Side-chain changes in a minibinder against Pseudomonas aeruginosa Tli4

Target, a Tli4 family immunity protein of the type VI secretion system: MKRVLVGLALLGSSVNIWAGGLSNKHQECLGRMAFEVPEAVEWAVFPANAVGEISNAGGGGYEFSKRVAGTHERGSYDYDRMTFYVSDKVKKSEFHHASNYIKGTAEIYQDHLRENIKLDKKAISTLQKDKNKEKSIEQIEKGIAEMEAKIPLAQIYEHDLGIPDAHILGSKNIPFHVLLWRNQRVYYFKFSKPTENSAQRIKDLVARFRTRELYEVPNEPGICFPYGFIADDGKTAYELKNSLRFTRTPNVIFSLLTASPNDPWQTRPTSGLYDSDLRPGYDRQKWKKSALLDSLHIGKRL

Starting binder, 69 residues: MSDDKNKEIVKIVIELDKSDNPDENLDLILRMLKSLISKAAKEGHNFTFKLKEKKDGNKEKISVELRLK

In silico complex, binder last:
């Protein structure tokens, strides 16, 4: 009884961009849009067997629980100058592996630079026997100095912000990687660049983030994604793309892209989304010819 | 509520593998699209959408773009 009264008060007390209003057995959401689904669905997520390398995703690698040949849509989540990802359910060891992978990648890069410096110093020693090679030596010495300067810039640190089940990795030269382990999933957030690094921004993000179950549609302002929700003011820039399929009709796949008019990276024009179809192989005049109400249009790149 | 510059964009691409039951797939697609369009209409938003189809071997792709105003 008390929860019913509170639930009714919450529904009645806010201007809700989620305002679907109609109850349904199956509802879902992506971005700031909620919708009914006519049958049970499955979202594509970052696969459990690759979670250890989630920081290497590059906007690809989302899969359904059973692979469907010919799926070309990538999952991607851009929000407030961050890229983020959600995994399938995993063991906690994979969450720790994902953190160790990020640290290990930075160390391998530093070791690669050290090995190249060593090889270049050996090359100089050989070339010094030939007085006609002074110009080549100067060029190699410049390369050594450039590599020596890169090594300290590649140093990564783990930060403890008092957030349970979190790994936070970065430096003044490396954008923050934020890993959360919640409800047996890895949630991974990467800041766009090091100048965006802020402990307070991470704390604010984590405070606004919560997990959700399938078909759980929040009734407050925020962005919705598979198994998660980030509450906000309803105006923060985002671009979310993912695919769902119907578990009883798995040959039908919906790929959804929802976005604010403002680019979440602030690097593109404010109208950005329909222009993403102008990548190589796209012809704008071809779209115009077929863009009337009675025409079906297929042609997705990205 | 009168700020058109903040209107959200929705793009939908539908992929179909070739099927022995094309009418059943079409019904499912239309029910899903009806839900999405009905959401926009219930919120009093003006919207524009475009429909396109391209066949690619055994696959059909339907592209729908909604602009909430």
């Amino acid at each position: 009884m008390k929860r019913v009264l509170v639930g009714l008060a919450l529904l009645g007390s806010s201007v809700n961009i989620w305002a679907g209003g109609l109850s349904n057995k199956h509802q879902e959401c992506l971005g700031r849009m909620a919708f009914e689904v006519p049958e049970a669905v499955e979202w594509a997520v970052f696969p459990a067997n690759a979670v250890g390398e989630i920081s290497n995703a590059g906007g690809g690698g989302y899969e359904f629980s059973k692979r469907v040949a010919g799926t070309h849509e990538r999952g991607s989540y851009d929000y407030d100058r961050m890229t983020f990802y959600v995994s399938d359910k995993v063991k906690k060891s994979e969450f720790h592996h994902a953190s160790n992978y990020i640290k290990g990648t930075a160390e391998i890069y530093q070791d690669h630079l050290r090995e190249n410096i060593k090889l270049d110093k050996k090359a100089i020693s050989t070339l010094q026997k030939d007085k006609n090679k002074e110009k080549s030596i100067e060029q190699i010495e410049k390369g050594i100095a450039e590599m020596e300067a890169k090594i300290p810039l590649a140093q990564i640190y783990e930060h403890d912000l008092g957030i349970p089940d979190a790994h936070i990795l970065g430096s003044k030269n490396i954008p923050f990687h934020v890993l959360l382990w919640r409800n047996q999933r890895v949630y991974y957030f990467k800041f766009s660049k090091p100048t965006e690094n802020s402990a307070q921004r991470i704390k604010d993000l984590v405070a606004r983030f919560r997990t959700r179950e399938l078909y759980e549609v929040p009734n407050e302002p925020g962005i919705c994604f598979p198994y998660g929700f980030i509450a906000d003011d309803g105006k923060t820039a985002y671009e979310l793309k993912n695919s769902l399929r119907f578990t009883r009709t798995p040959n039908v796949i919906f790929s959804l892209l929802t976005a604010s008019p403002n680019d979440p990276w602030q690097t593109r024009p404010t109208s950005g989304l329909y222009d993403s179809d102008l990548r190589p192989g796209y012809d704008r005049q071809k779209w115009k010819k077929s863009a009337l109400l009675d025409s079906l249009h297929i042609g997705k790149r990205l | 509520m009168s700020d058109d510059k903040n209107k959200e964009i929705v793009k939908i691409v539908i992929e179909l593998d070739k099927s022995d039951n094309p009418d059943e797939n079409l019904d499912l697609i239309l029910r899903m699209l009806k839900s999405l369009i009905s959401k926009a209409a219930k919120e009093g938003h003006n919207f524009t959408f475009k429909l396109k189809e391209k066949k690619d071997g055994n696959k059909e792709k339907i592209s729908v773009e909604l602009r909430l105003k």

The binder's first strand pairs backbone to backbone with the target between Asn251 and Ala259. Its helix lies against a largely hydrophobic target surface that includes Phe35, Pro38, Phe246, Val252 and Phe254, and its other strands approach target Trp287 and Leu296. All structures and binding effects described here are computed predictions, not measurements. Each mutant alters the binder and is compared with the baseline, the best design up to that point.

1. K11R+E15R+L28F+L51H. Binder Lys11 and Glu15 belong to the pairing strand, where Lys11 also forms a salt bridge with target Asp277. Leu28, in the helix, rests on target Pro38, Glu39, Phe246, Thr249 and Val252, and Leu51, in the second strand, on target Leu296. Our calculations indicate that these changes disfavor complex formation. No reliable binding mode emerges, so the cause is uncertain, though phenylalanine may be too bulky at position 28.

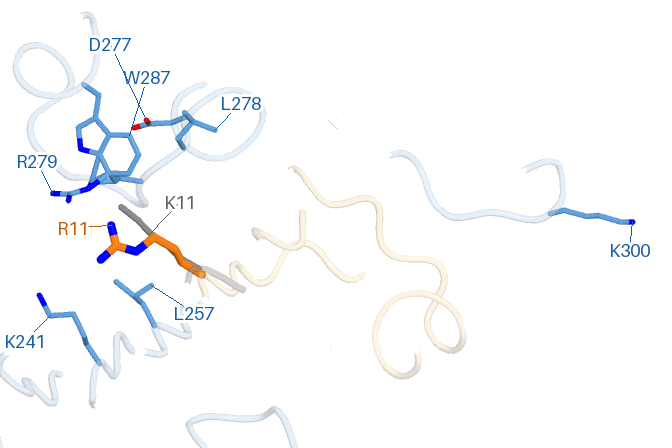
K11R near target Leu257 and Asp277, with the old side chain in gray, the new one in orange and target residues in blue. The close-ups each come from a single predicted structure, whose polar contacts are dashed; only those that persist from model to model count as bonds in the text.

2. V13I+K39D. Binder Val13 pairs with the backbone of target Ser255, while Lys39, in the helix, grazes target Trp18 and Ala34. In the model, the changes seem inconsequential for binding. The binder shifts and Ile13 reaches target Leu273 and Leu278, but Asp39 remains peripheral and the added packing brings no net benefit.

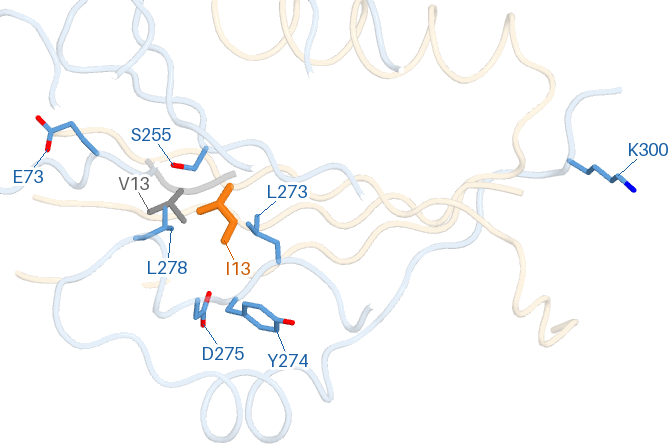
V13I beside target Ser255, Leu273 and Leu278.

3. L28M+L51R+E60A+K61S. Binder Leu28 sits against the patch around target Phe246, and Leu51 against target Leu296. In the third strand, Glu60 has no lasting partner and Lys61 only brushes target His72. Next to the baseline, this mutant is predicted to bind about equally well. Met28 retains target Pro38, Glu39 and Phe246, while the other new residues make no stable contact. A flexible hydrophobic side chain apparently serves at 28, and the Leu51 contact seems dispensable.

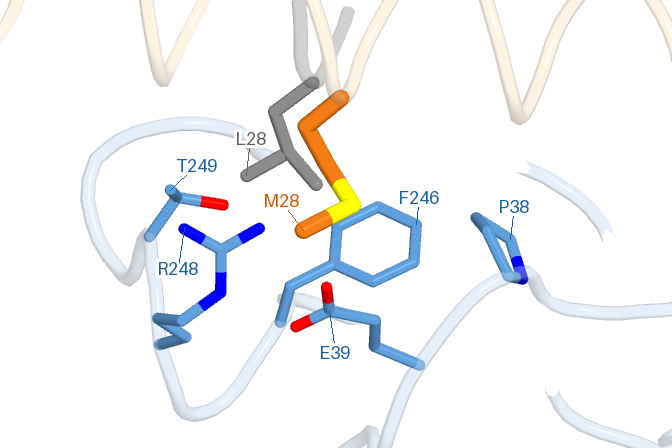
L28M with target Pro38, Glu39 and Phe246, the old binder overlaid on the new pose.

4. N6H+I12L+L28D+L51I. Binder Asn6, in a loop, grazes target Pro261, and Ile12, in the pairing strand, lies on target Phe254 and Leu256. Leu28 and Leu51 hold their starting contacts. Given these changes, the mutant is expected to fall far short of the baseline in binding. The model finds no convincing complex. Asp28 is a plausible cause, since it would place a negative charge on a nonpolar patch beside target Glu39, but its effect is not isolated.

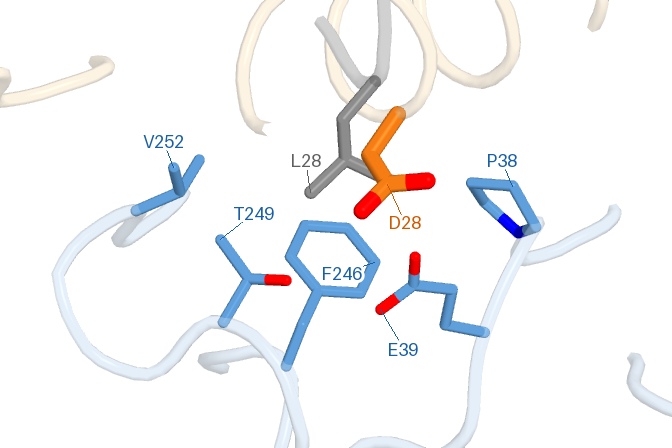
L28D among target Pro38, Glu39 and Phe246, the mutant overlaid on the earlier pose.

5. L51T+K61S. Binder Leu51 contacts target Leu296, and Lys61 lies at the fringe near target His72. The pair leaves predicted binding essentially unchanged. The binder settles differently, with Thr51 against target Leu293 and Ser61 free of the target, which again suggests a permissive edge.

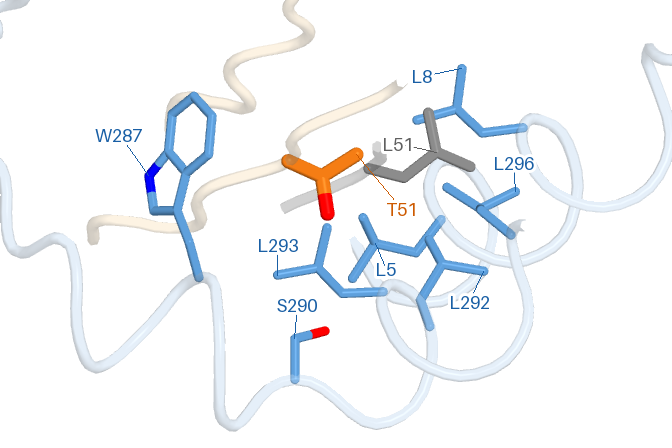
L51T near target Leu293 and Leu296.

6. V10N+L28V+R31Q+K39L. Binder Val10, in the pairing strand, touches target Met33. In the helix, Leu28 covers its patch, Arg31 lies on target Pro38 and forms a salt bridge with Glu39, and Lys39 is marginal. Our calculations indicate that this set disfavors complex formation. Asn10 hydrogen-bonds to target Thr258 and Leu39 meets target Phe35, but the salt bridge disappears and Val28 no longer reaches target Pro38 or Val252. Losing hydrophobic coverage and the charge pair together probably outweighs the gains.

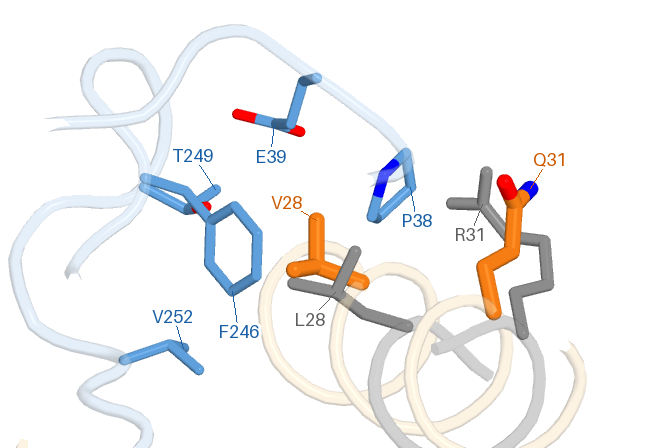
L28V+R31Q with target Pro38, Glu39, Phe246 and Val252.

7. D4K+K11Q+E15D+E43R. Binder Asp4, in a loop, has no stable contact. Lys11 pairs with target Leu257 and bridges to Asp277, Glu15 pairs with target Ile253, and Glu43, in the helix, grazes target Trp18. In the model, these changes seem favorable to binding, and the mutant becomes the baseline. Strand pairing persists, and Lys4 stays free. Gln11 trades the salt bridge for packing on target Pro269 and Leu273 and a hydrogen bond to the Leu273 backbone. Arg43 bonds to the backbone of target Arg32, and binder Ile9 gains target Pro261 and Arg268. This wider grip may explain the gain, although no single change can be credited.

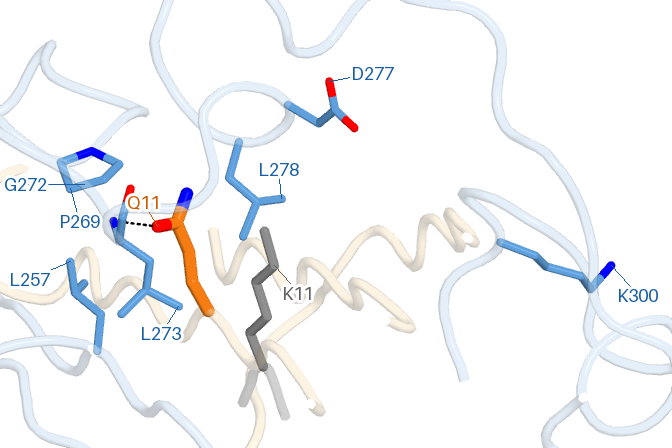
K11Q with target Leu257, Pro269, Leu273 and Asp277.

8. I12V+I14V. Both binder isoleucines project from the pairing strand onto target Phe254, and Ile12 also touches Leu256. Next to the baseline, the mutant is predicted to bind about as well. The valines keep these partners as the binder shifts, suggesting that a smaller β-branched side chain suffices.

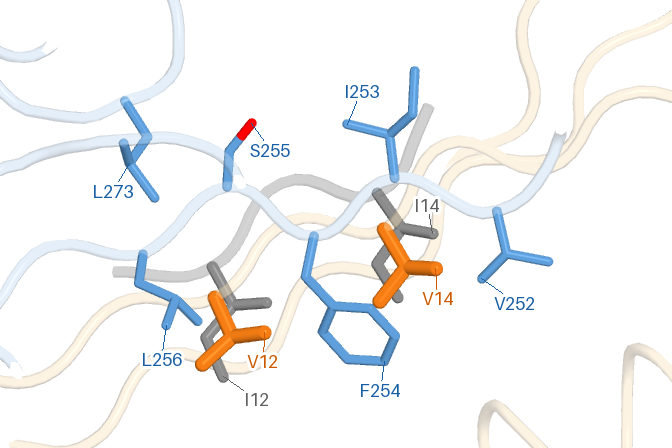
I12V+I14V beside target Phe254 and Leu256.

9. N25D+L36E. In the binder helix, Asn25 rests on target Val252, and Leu36 on target Phe35, Phe254 and Leu256. With these changes, the mutant is expected to bind far less well than the baseline. No dependable pose is obtained. Both changes put a carboxylate against nonpolar surface, and the cost of stripping water from those charges is the likely reason.

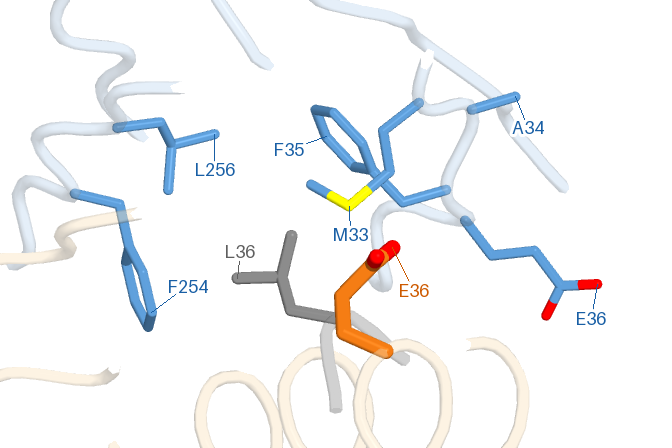
L36E among target Phe35, Phe254 and Leu256, the mutant overlaid on the earlier pose.

10. L51M+K55Y. In the binder's second strand, Leu51 now lies on target Trp287, and Lys55 has no consistent partner. The pair leaves predicted binding about the same. Met51 only skims target Leu296 and Tyr55 stays clear, so neither appears to add useful surface.

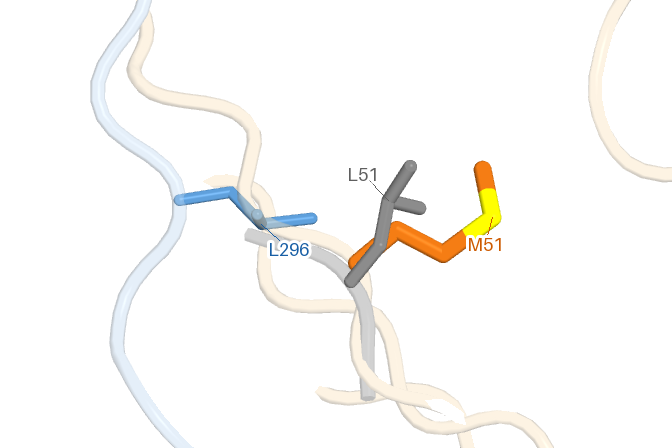
L51M near target Leu296, the old binder overlaid on the new pose.

11. L51M+S63Y. Binder Leu51 touches target Trp287, and Ser63, in the third strand, hydrogen-bonds to target Asp275. Our calculations indicate that the pair favors complex formation, and it is carried into the baseline. Met51 settles on target Leu292, while Tyr63 only grazes Asp275. The binder shifts, gaining some contacts elsewhere and losing others. Because L51M brings no gain in mutant 10, Tyr63 or the combination may be responsible, but the contacts do not show how.

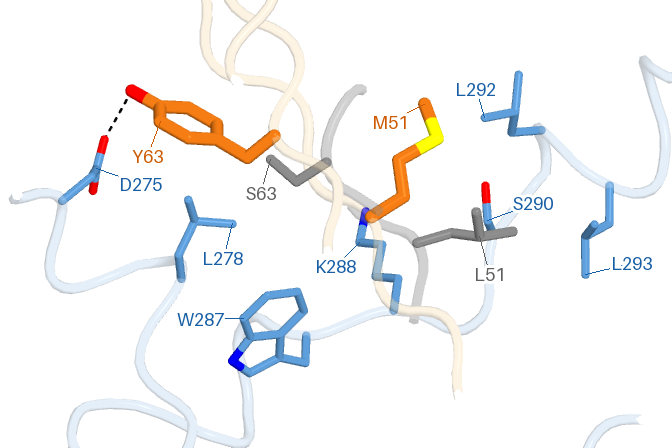
L51M+S63Y with target Asp275, Trp287 and Leu292.

12. S35T+K69H. Binder Ser35, in the helix, lies against target Glu36 and hydrogen-bonds to its backbone, while the terminal Lys69 is free. In the model, the changes seem unfavorable to binding. Thr35 keeps both interactions and His69 makes none, but binder Ile29 loses target Phe254 and Met32 loses target Leu256. The β-branched threonine may disturb the seating of the helix, though the local contacts offer no explanation.

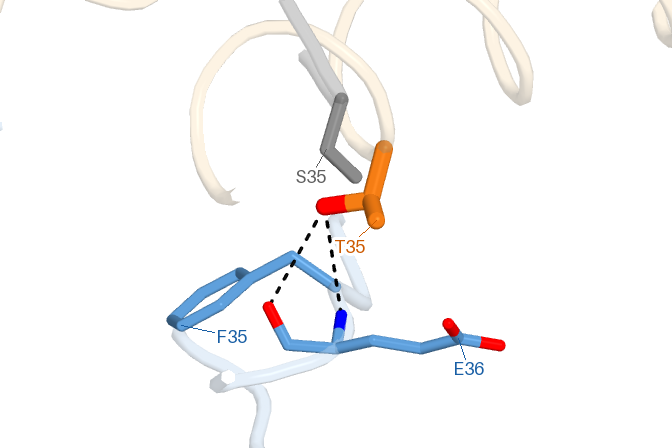
S35T beside target Phe35 and Glu36.

13. I14L+F49W. Binder Ile14 rests on target Phe254, and Phe49, in the second strand, on target Leu293. Next to the baseline, this mutant is predicted to bind worse. Both new residues keep those partners, yet the binder moves and its helix loses the same contacts as in mutant 12. Either the loss of β-branching at 14 or the larger ring at 49 could spoil the fit.

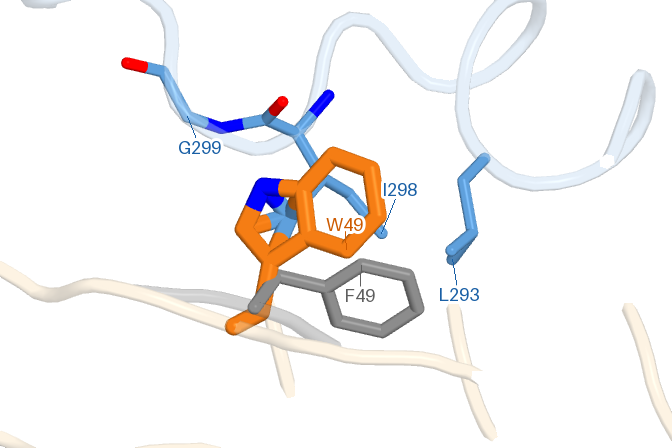
F49W near target Leu293 and Ile298, the old binder overlaid on the new pose.

14. V10I+I29V. Binder Val10 now touches target Thr258, and Ile29, in the helix, touches target Phe254. Given these changes, the mutant is expected to surpass the baseline in binding, and it is retained. Ile10 reaches target Met33, and Val29 contacts both Val252 and Phe254. Binder Ile12 regains target Leu256, and Met32 gains target Val37 and Pro38 while losing Leu256. Adding bulk to the strand while trimming the helix may let the two fit the target more closely.

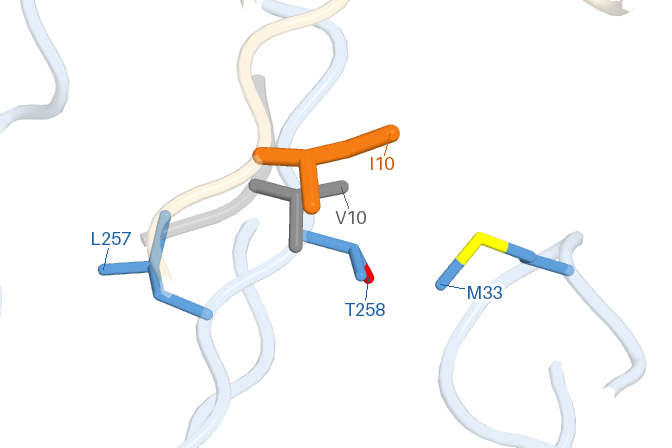
V10I with target Met33, Leu257 and Thr258.

Mutant 14 is the best design overall, carrying D4K+V10I+K11Q+E15D+I29V+E43R+L51M+S63Y. It is predicted to bind far better than the starting design, with a confidently modelled interface.

Final binder: MSDKKNKEIIQIVIDLDKSDNPDENLDLVLRMLKSLISKAAKRGHNFTFKMKEKKDGNKEKIYVELRLK

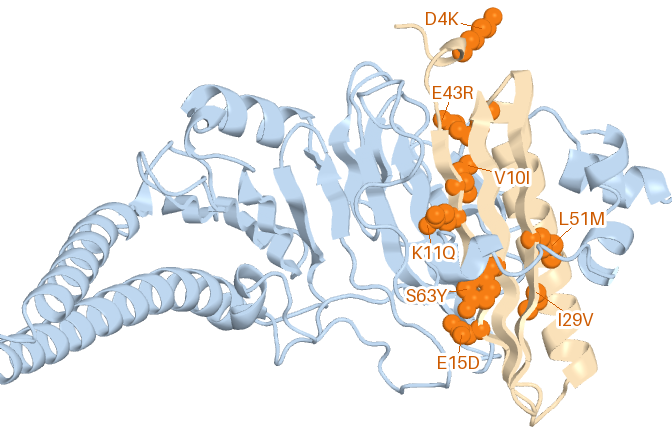
The final complex, with the target in pale blue, the binder in pale orange and the changed side chains as orange spheres.

Against this target, the predictions favor a binder strand, residues 9 to 17, paired with the target backbone from Asn251 to Ala259. It suits β-branched hydrophobic residues at 10, 12 and 14, facing target Met33, Phe254 and Leu256. The favored helix offers leucine or methionine at 28, valine at 29, Met32 and Leu36 to the nonpolar surface around target Phe35, Phe246 and Phe254. The best model also has Gln11 against target Leu273, Arg31 paired with target Glu39, Ser35 and Arg43 bonded to the target backbone, and Tyr63 on target Leu278, although none is tested alone. Position 51 accepts varied side chains.

The predictions argue most strongly against acidic residues at 25, 28 and 36, which face hydrophobic target surface. They also advise caution with phenylalanine or valine at 28, threonine at 35, leucine at 14 and tryptophan at 49, each seen only alongside other changes.